The starting design was an antibody Fv directed at an MGMT family protein from Candidatus Acidifodinimicrobium mancum.

Starting design: VH: QVQLVQSGAEVKKPGASVKVSCKASGYSFLFSRFNWVRQAPGQGLEWMGNIFPPISYANYNEKFKNRVTMTRDTSTSTVYMELSSLRSEDTAVYYCARRYQSTTDYWGQGTLVTVSS VL: DIVMTQSPDSLAVSLGERATINCKSSQSLFLSSAVGNILTWYQQKPGQPPKLLIYWNSKRASGVPDRFSGSGSGTDFTLTISSLQAEDVAVYYCQNSYQGRLTFGGGTKVEIK

Target: MDEKIRMKVLKALRRIPHGKVTTYKHLAEIVGTSPRAVGKILSTNDEPDYYPCYKVIRSDGRVGGYTINNRNNRETESEKIRRLRKDGINVKDGLVQSDFIVKMK

All structures and binding effects here were computed, not observed. Numbering is sequential along each chain.

Heavy-chain Tyr27 and Phe31 lay along the target's first helix, between Glu3 and Lys11. Heavy-chain Arg33 formed a salt bridge with target Glu47, while heavy-chain Phe52, Pro54 and Ile55 gathered around target Tyr50. The light chain met target Asn69, Asn70, Glu75 and Thr76. This design was the first reference, meaning the best so far, on which new edits were made.

## Design 1

The edits were heavy-chain Ser102Lys/light-chain Ala34Ile. The serine had grazed target Asp46, and the alanine had rested on target Glu75 and Thr76. Predicted affinity improved over the reference, and both edits were kept.

The lysine lay against target Thr44 and made a backbone hydrogen bond to Asp46, while the isoleucine added target Ile68. Heavy-chain Tyr100 also engaged target Arg6. Longer side chains probably filled the interface better, though neither edit was tested alone.

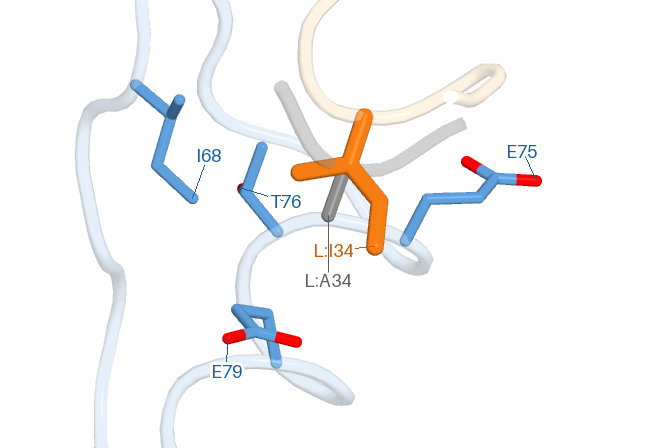
Light-chain Ala34Ile, old side chain gray and new orange, with target Ile68, Glu75, Thr76 and Glu79 in blue. Dashes in these pictures mark polar contacts in a single prediction; the text follows the consensus of the predictions, so the two can differ.

## Design 2

Heavy-chain Tyr100Lys replaced a tyrosine that had packed against and hydrogen-bonded to target Glu3 and Arg6. The computed verdict was much worse binding, and the reference stood.

The lysine made only a salt bridge with target Glu3. That apparently could not replace the ring's packing, and a positive charge may have suited nearby target Arg6 poorly.

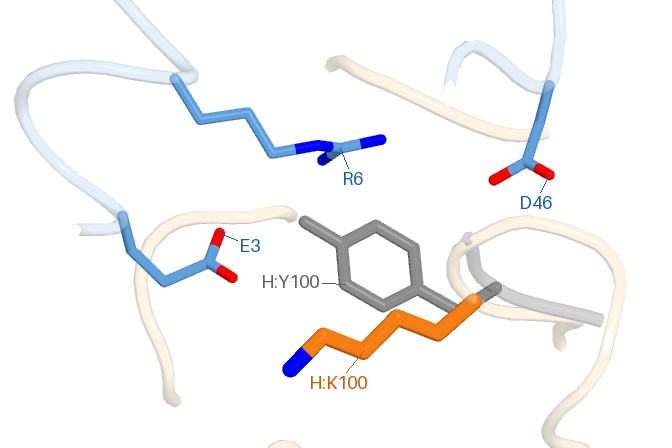
Heavy-chain Tyr100Lys with target Glu3, Arg6 and Asp46.

## Design 3

Heavy-chain Tyr100Phe/Gln101Leu changed the same tyrosine and its neighbour, which had touched target Arg6 and Thr44 and hydrogen-bonded to Glu3 and, through the backbone, Asp46. Predicted affinity went sharply down, and the pair was dropped.

The phenylalanine still touched target Glu3, and the leucine target Arg6 and Thr44, but neither kept its hydrogen bonds. Heavy-chain Arg33 and light-chain Trp56 lost hydrogen bonds too, suggesting that this surface needed polar partners.

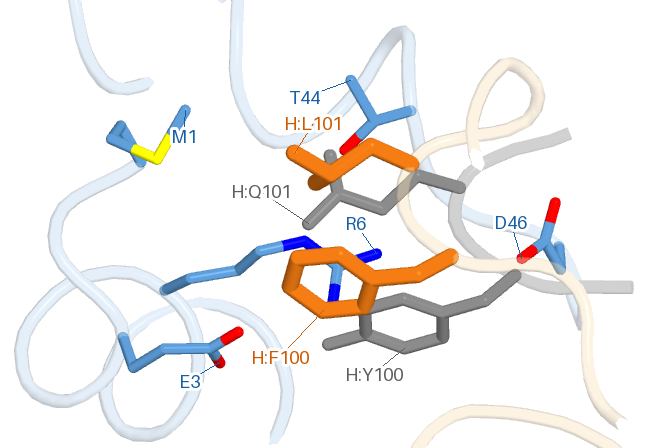
Heavy-chain Tyr100Phe/Gln101Leu with target Met1, Glu3, Arg6, Thr44 and Asp46.

## Design 4

Heavy-chain Phe31Met/Ser32Phe replaced a ring lying on target Met7, Leu10, Lys11 and Tyr51, and a serine touching target Asp46. The pair was flagged as a predicted affinity gain and joined the reference.

The methionine ran along target Glu3, Arg6, Met7 and Leu10, and the new phenylalanine covered target Met1 and Arg6. Heavy-chain Arg98 and Arg99 gained salt bridges to target Glu3 and Glu47 respectively, although heavy-chain Tyr100 left Glu3. Together, the edits probably fitted the start of the helix better.

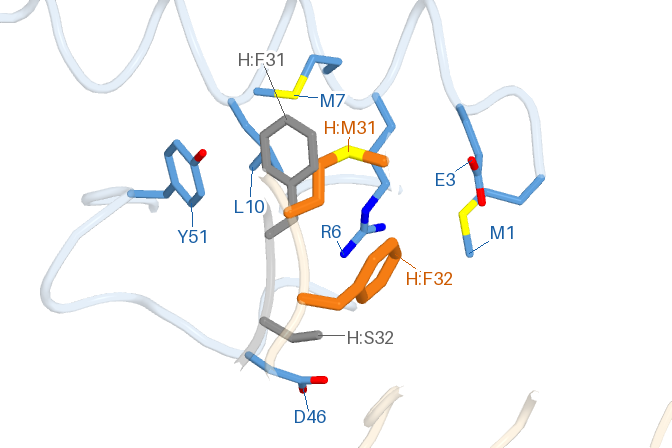
Heavy-chain Phe31Met/Ser32Phe with target residues including Met1, Glu3, Arg6, Met7 and Leu10.

## Design 5

Heavy-chain Pro54Lys removed a proline that had leaned on target Tyr50. Modelled affinity after this edit was greatly reduced, and the proline stayed.

The complex could not be placed reliably, so no contacts explained the result. A flexible, charged residue may have disturbed the loop's shape.

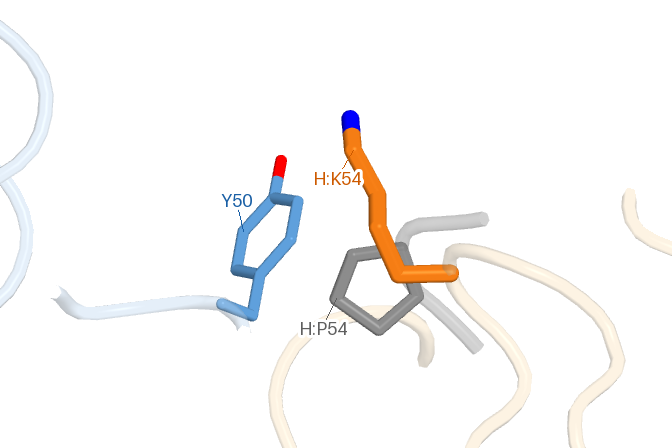
Heavy-chain Pro54Lys with target Tyr50.

## Design 6

The edits were heavy-chain Tyr100Asn/light-chain Asn37Asp. The tyrosine by then lay against target Met1 and Thr44, and the light-chain asparagine just brushed target Arg71. So edited, the binder was expected to bind far less strongly, and neither edit was kept.

Heavy-chain Asn100 reached only target Met1, and the aspartate found no stable partner. The binder shifted, pulling heavy-chain Tyr27 off target Glu3 and Lys4. Losing the ring was a plausible cause, but the new charge could also have contributed.

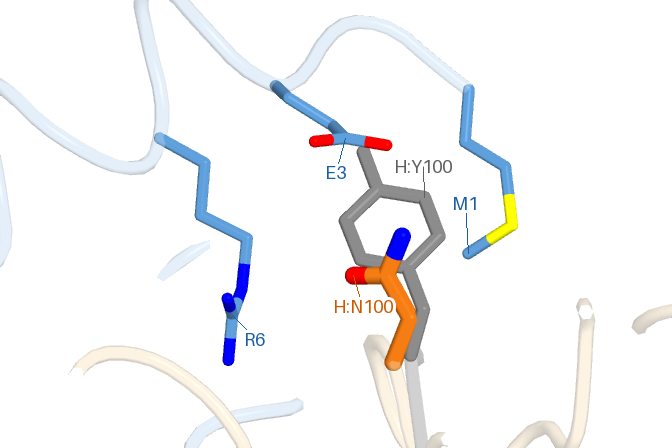
Heavy-chain Tyr100Asn with target Met1, Glu3 and Arg6, the old binder overlaid on the new pose.

## Design 7

Heavy-chain Ser28Asp changed a residue that had only skimmed target Glu3. Predicted affinity declined from the reference, which was retained.

The aspartate formed a salt bridge with target Lys11 in a shifted pose, and heavy-chain Tyr27 lost its packing on the helix. Attraction to target Lys11, perhaps with repulsion from Glu3, may have drawn the loop out of place.

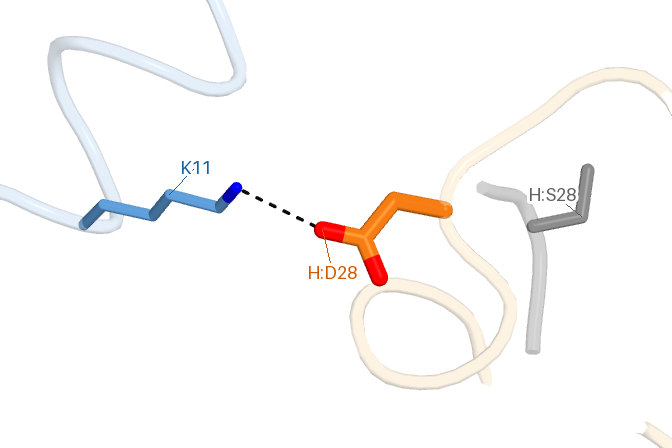
Heavy-chain Ser28Asp with target Lys11, the old binder overlaid on the new pose.

## Design 8

Heavy-chain Phe32Tyr added a hydroxyl to the ring covering target Met1 and Arg6. In the computed verdict, binding worsened greatly, and the edit was discarded.

The tyrosine hydrogen-bonded to target Glu3 but gave up that packing, and heavy-chain Leu30 lost target Met7. Satisfying the hydroxyl probably moved the ring from its seat.

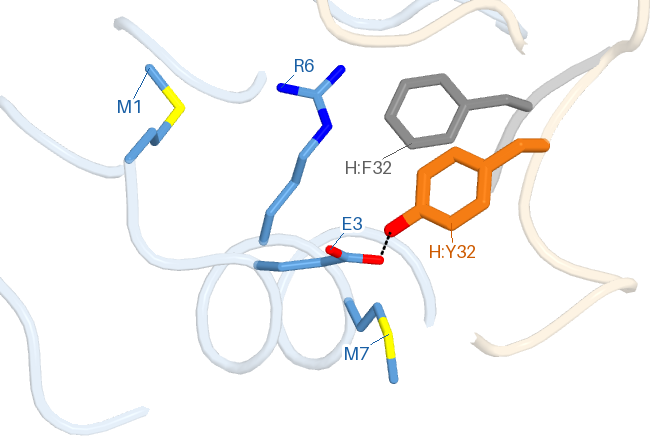
Heavy-chain Phe32Tyr with target Met1, Glu3, Arg6 and Met7.

## Design 9

Heavy-chain Leu30Phe enlarged a residue that had touched target Met7 and made a backbone hydrogen bond to Tyr51. Predicted affinity went up, and this design became the reference.

The phenylalanine kept the same partners, so the contacts did not explain the gain. Its ring may have fitted the methionine more snugly.

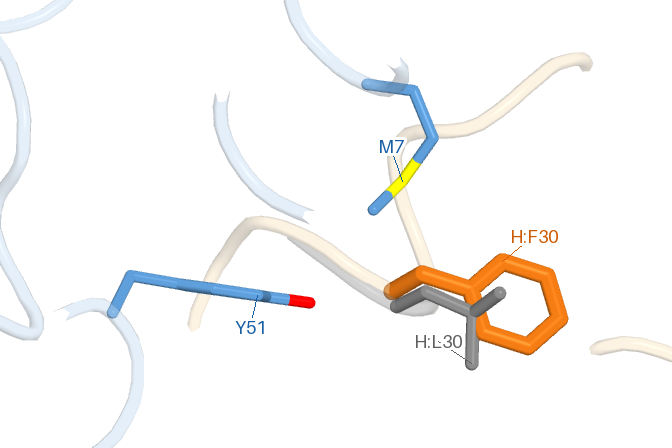
Heavy-chain Leu30Phe with target Met7 and Tyr51.

## Design 10

Heavy-chain Tyr100Arg replaced the ring resting on target Met1 and Thr44. It was flagged as a predicted affinity loss and set aside.

The arginine sat close to target Arg6, and heavy-chain Phe32 lost target Met1. Repulsion between like charges probably added to the cost of removing the ring.

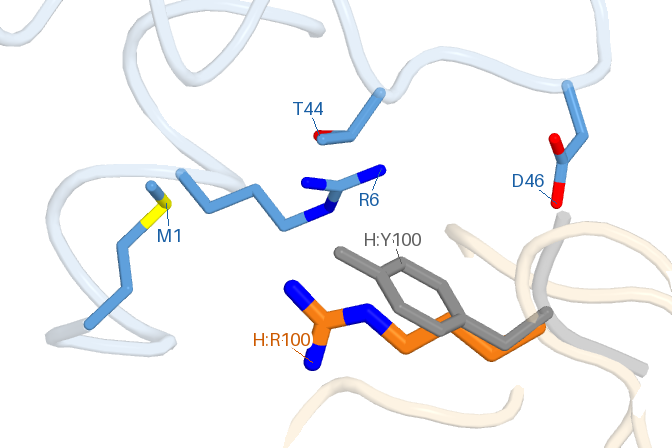
Heavy-chain Tyr100Arg with target Met1, Arg6, Thr44 and Asp46.

## Design 11

Heavy-chain Phe30Tyr/Phe32Tyr put hydroxyls on two rings, the first residue contacting target Met7 and Tyr51, the second Met1 and Arg6. Modelled affinity afterwards was much reduced, and the reference held.

In a shifted pose, heavy-chain Tyr30 scarcely reached target Tyr51, and heavy-chain Tyr32 again hydrogen-bonded to target Glu3. Phe32Tyr had been costly alone, so the share due to Phe30Tyr remained unclear.

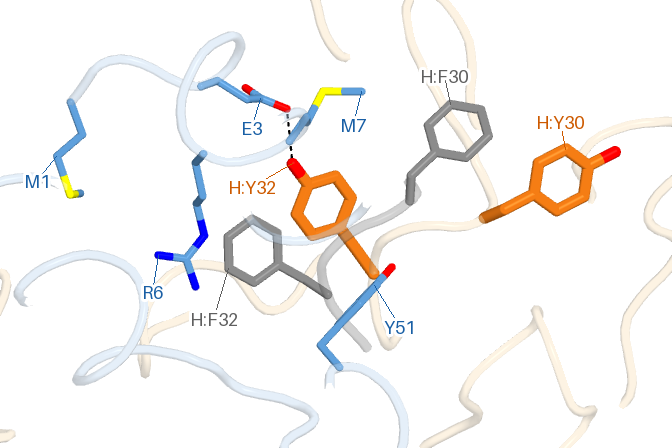
Heavy-chain Phe30Tyr/Phe32Tyr with target Met1, Glu3, Arg6, Met7 and Tyr51.

## Design 12

Heavy-chain Met31Ile changed the side chain lying along target Glu3, Arg6, Met7 and Leu10. With this edit the binder was expected to bind less strongly, so methionine stayed.

The isoleucine touched the same residues, but neighbouring heavy-chain Phe32 lost target Arg6. A side chain branched near the backbone may have fitted less easily than flexible methionine.

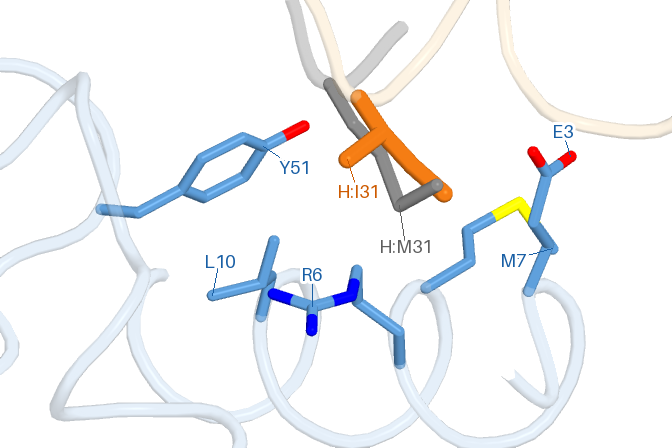
Heavy-chain Met31Ile with target Glu3, Arg6, Met7, Leu10 and Tyr51.

## Design 13

Heavy-chain Arg33Ser shortened a residue that had lain against target Glu47 in a salt bridge. Computed affinity fell below that of the reference, and the arginine was kept.

The serine hydrogen-bonded to target Glu47, but the binder moved, and heavy-chain Tyr27 and Ser28 lost hydrogen bonds to target Glu3. The arginine's charge and reach had probably helped anchor the pose.

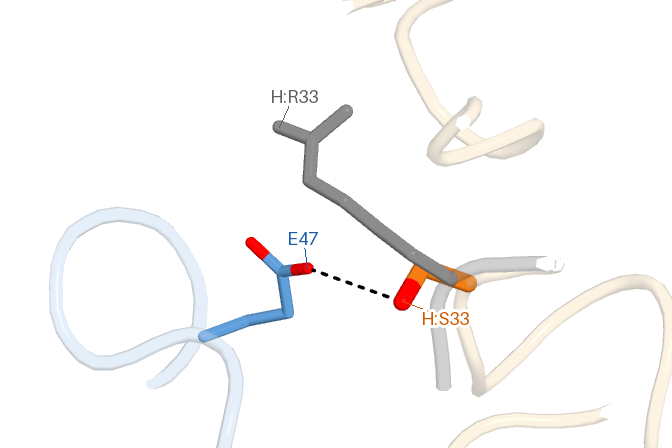
Heavy-chain Arg33Ser with target Glu47.

## Design 14

Light-chain Ile34Gly removed the side chain from a residue nestled against target Ile68, Glu75 and Thr76, with a backbone hydrogen bond to Asn69. The predicted verdict was far weaker binding, and the edit was dropped.

The glycine merely grazed target Lys40, and the pose shifted enough to pull heavy-chain Tyr27 off target Glu3 and Lys4. Lost bulk and a looser backbone likely freed this end of the interface.

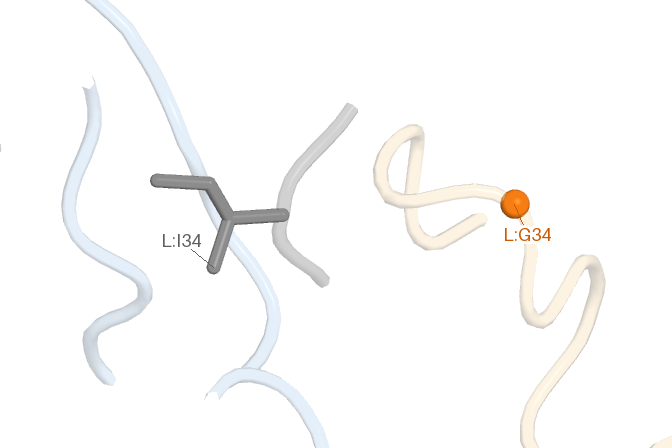
Light-chain Ile34Gly, the old binder overlaid on the new pose, with no target residue near enough to draw.

## Design 15

Heavy-chain Phe32Trp/Tyr100Phe altered two rings that had shared target Met1, the first also touching Arg6 and the second Thr44. Predicted affinity went steeply down, and the reference was unchanged.

The tryptophan kept only target Arg6, the new phenylalanine just brushed target Asp46, and heavy-chain Gln101 lost target Thr44. Uncovering target Met1 and Thr44 may explain the decline, which could not be assigned to either edit.

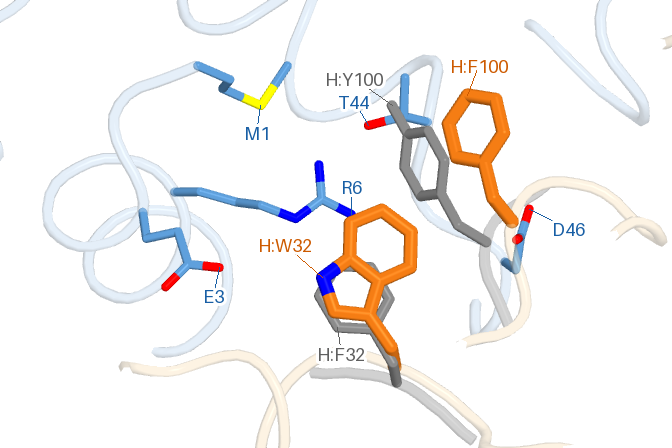
Heavy-chain Phe32Trp/Tyr100Phe with target Met1, Glu3, Arg6, Thr44 and Asp46.

## What the predictions favored

Design 9 was the best overall, with a confidently modelled interface and far better predicted binding than the start. It carried heavy-chain Leu30Phe/Phe31Met/Ser32Phe/Ser102Lys and light-chain Ala34Ile.

Final design: VH: QVQLVQSGAEVKKPGASVKVSCKASGYSFFMFRFNWVRQAPGQGLEWMGNIFPPISYANYNEKFKNRVTMTRDTSTSTVYMELSSLRSEDTAVYYCARRYQKTTDYWGQGTLVTVSS VL: DIVMTQSPDSLAVSLGERATINCKSSQSLFLSSIVGNILTWYQQKPGQPPKLLIYWNSKRASGVPDRFSGSGSGTDFTLTISSLQAEDVAVYYCQNSYQGRLTFGGGTKVEIK

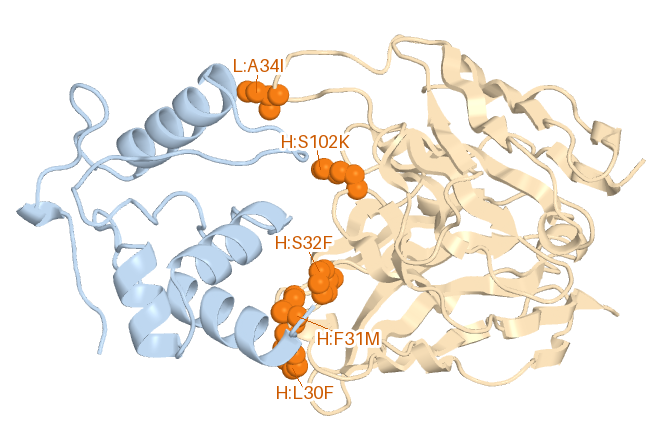
The final complex, target pale blue and binder pale orange, with side chains that differ from the start as orange spheres.

Against the target's N-terminus and first helix, the predictions favored close packing from heavy-chain Tyr27, phenylalanines at 30 and 32, and flexible methionine at 31. Acidic target residues suited arginines, with heavy-chain Arg33 and Arg99 at Glu47 and heavy-chain Arg98 at Glu3. Near target Thr44 and Asp46, the preferred residues were heavy-chain Tyr100 and Gln101, which combine bulk with polar groups. Heavy-chain Pro54 on target Tyr50 and bulky, nonpolar light-chain Ile34 on target Ile68 completed the favored arrangement.

The predictions argued against a hydroxyl on the ring at heavy-chain 32, branching at 31, negative charge at 28, positive charge at 54 or 100, and shortening heavy-chain 33 or light-chain 34. A new salt bridge or hydrogen bond generally did not pay when it displaced existing packing.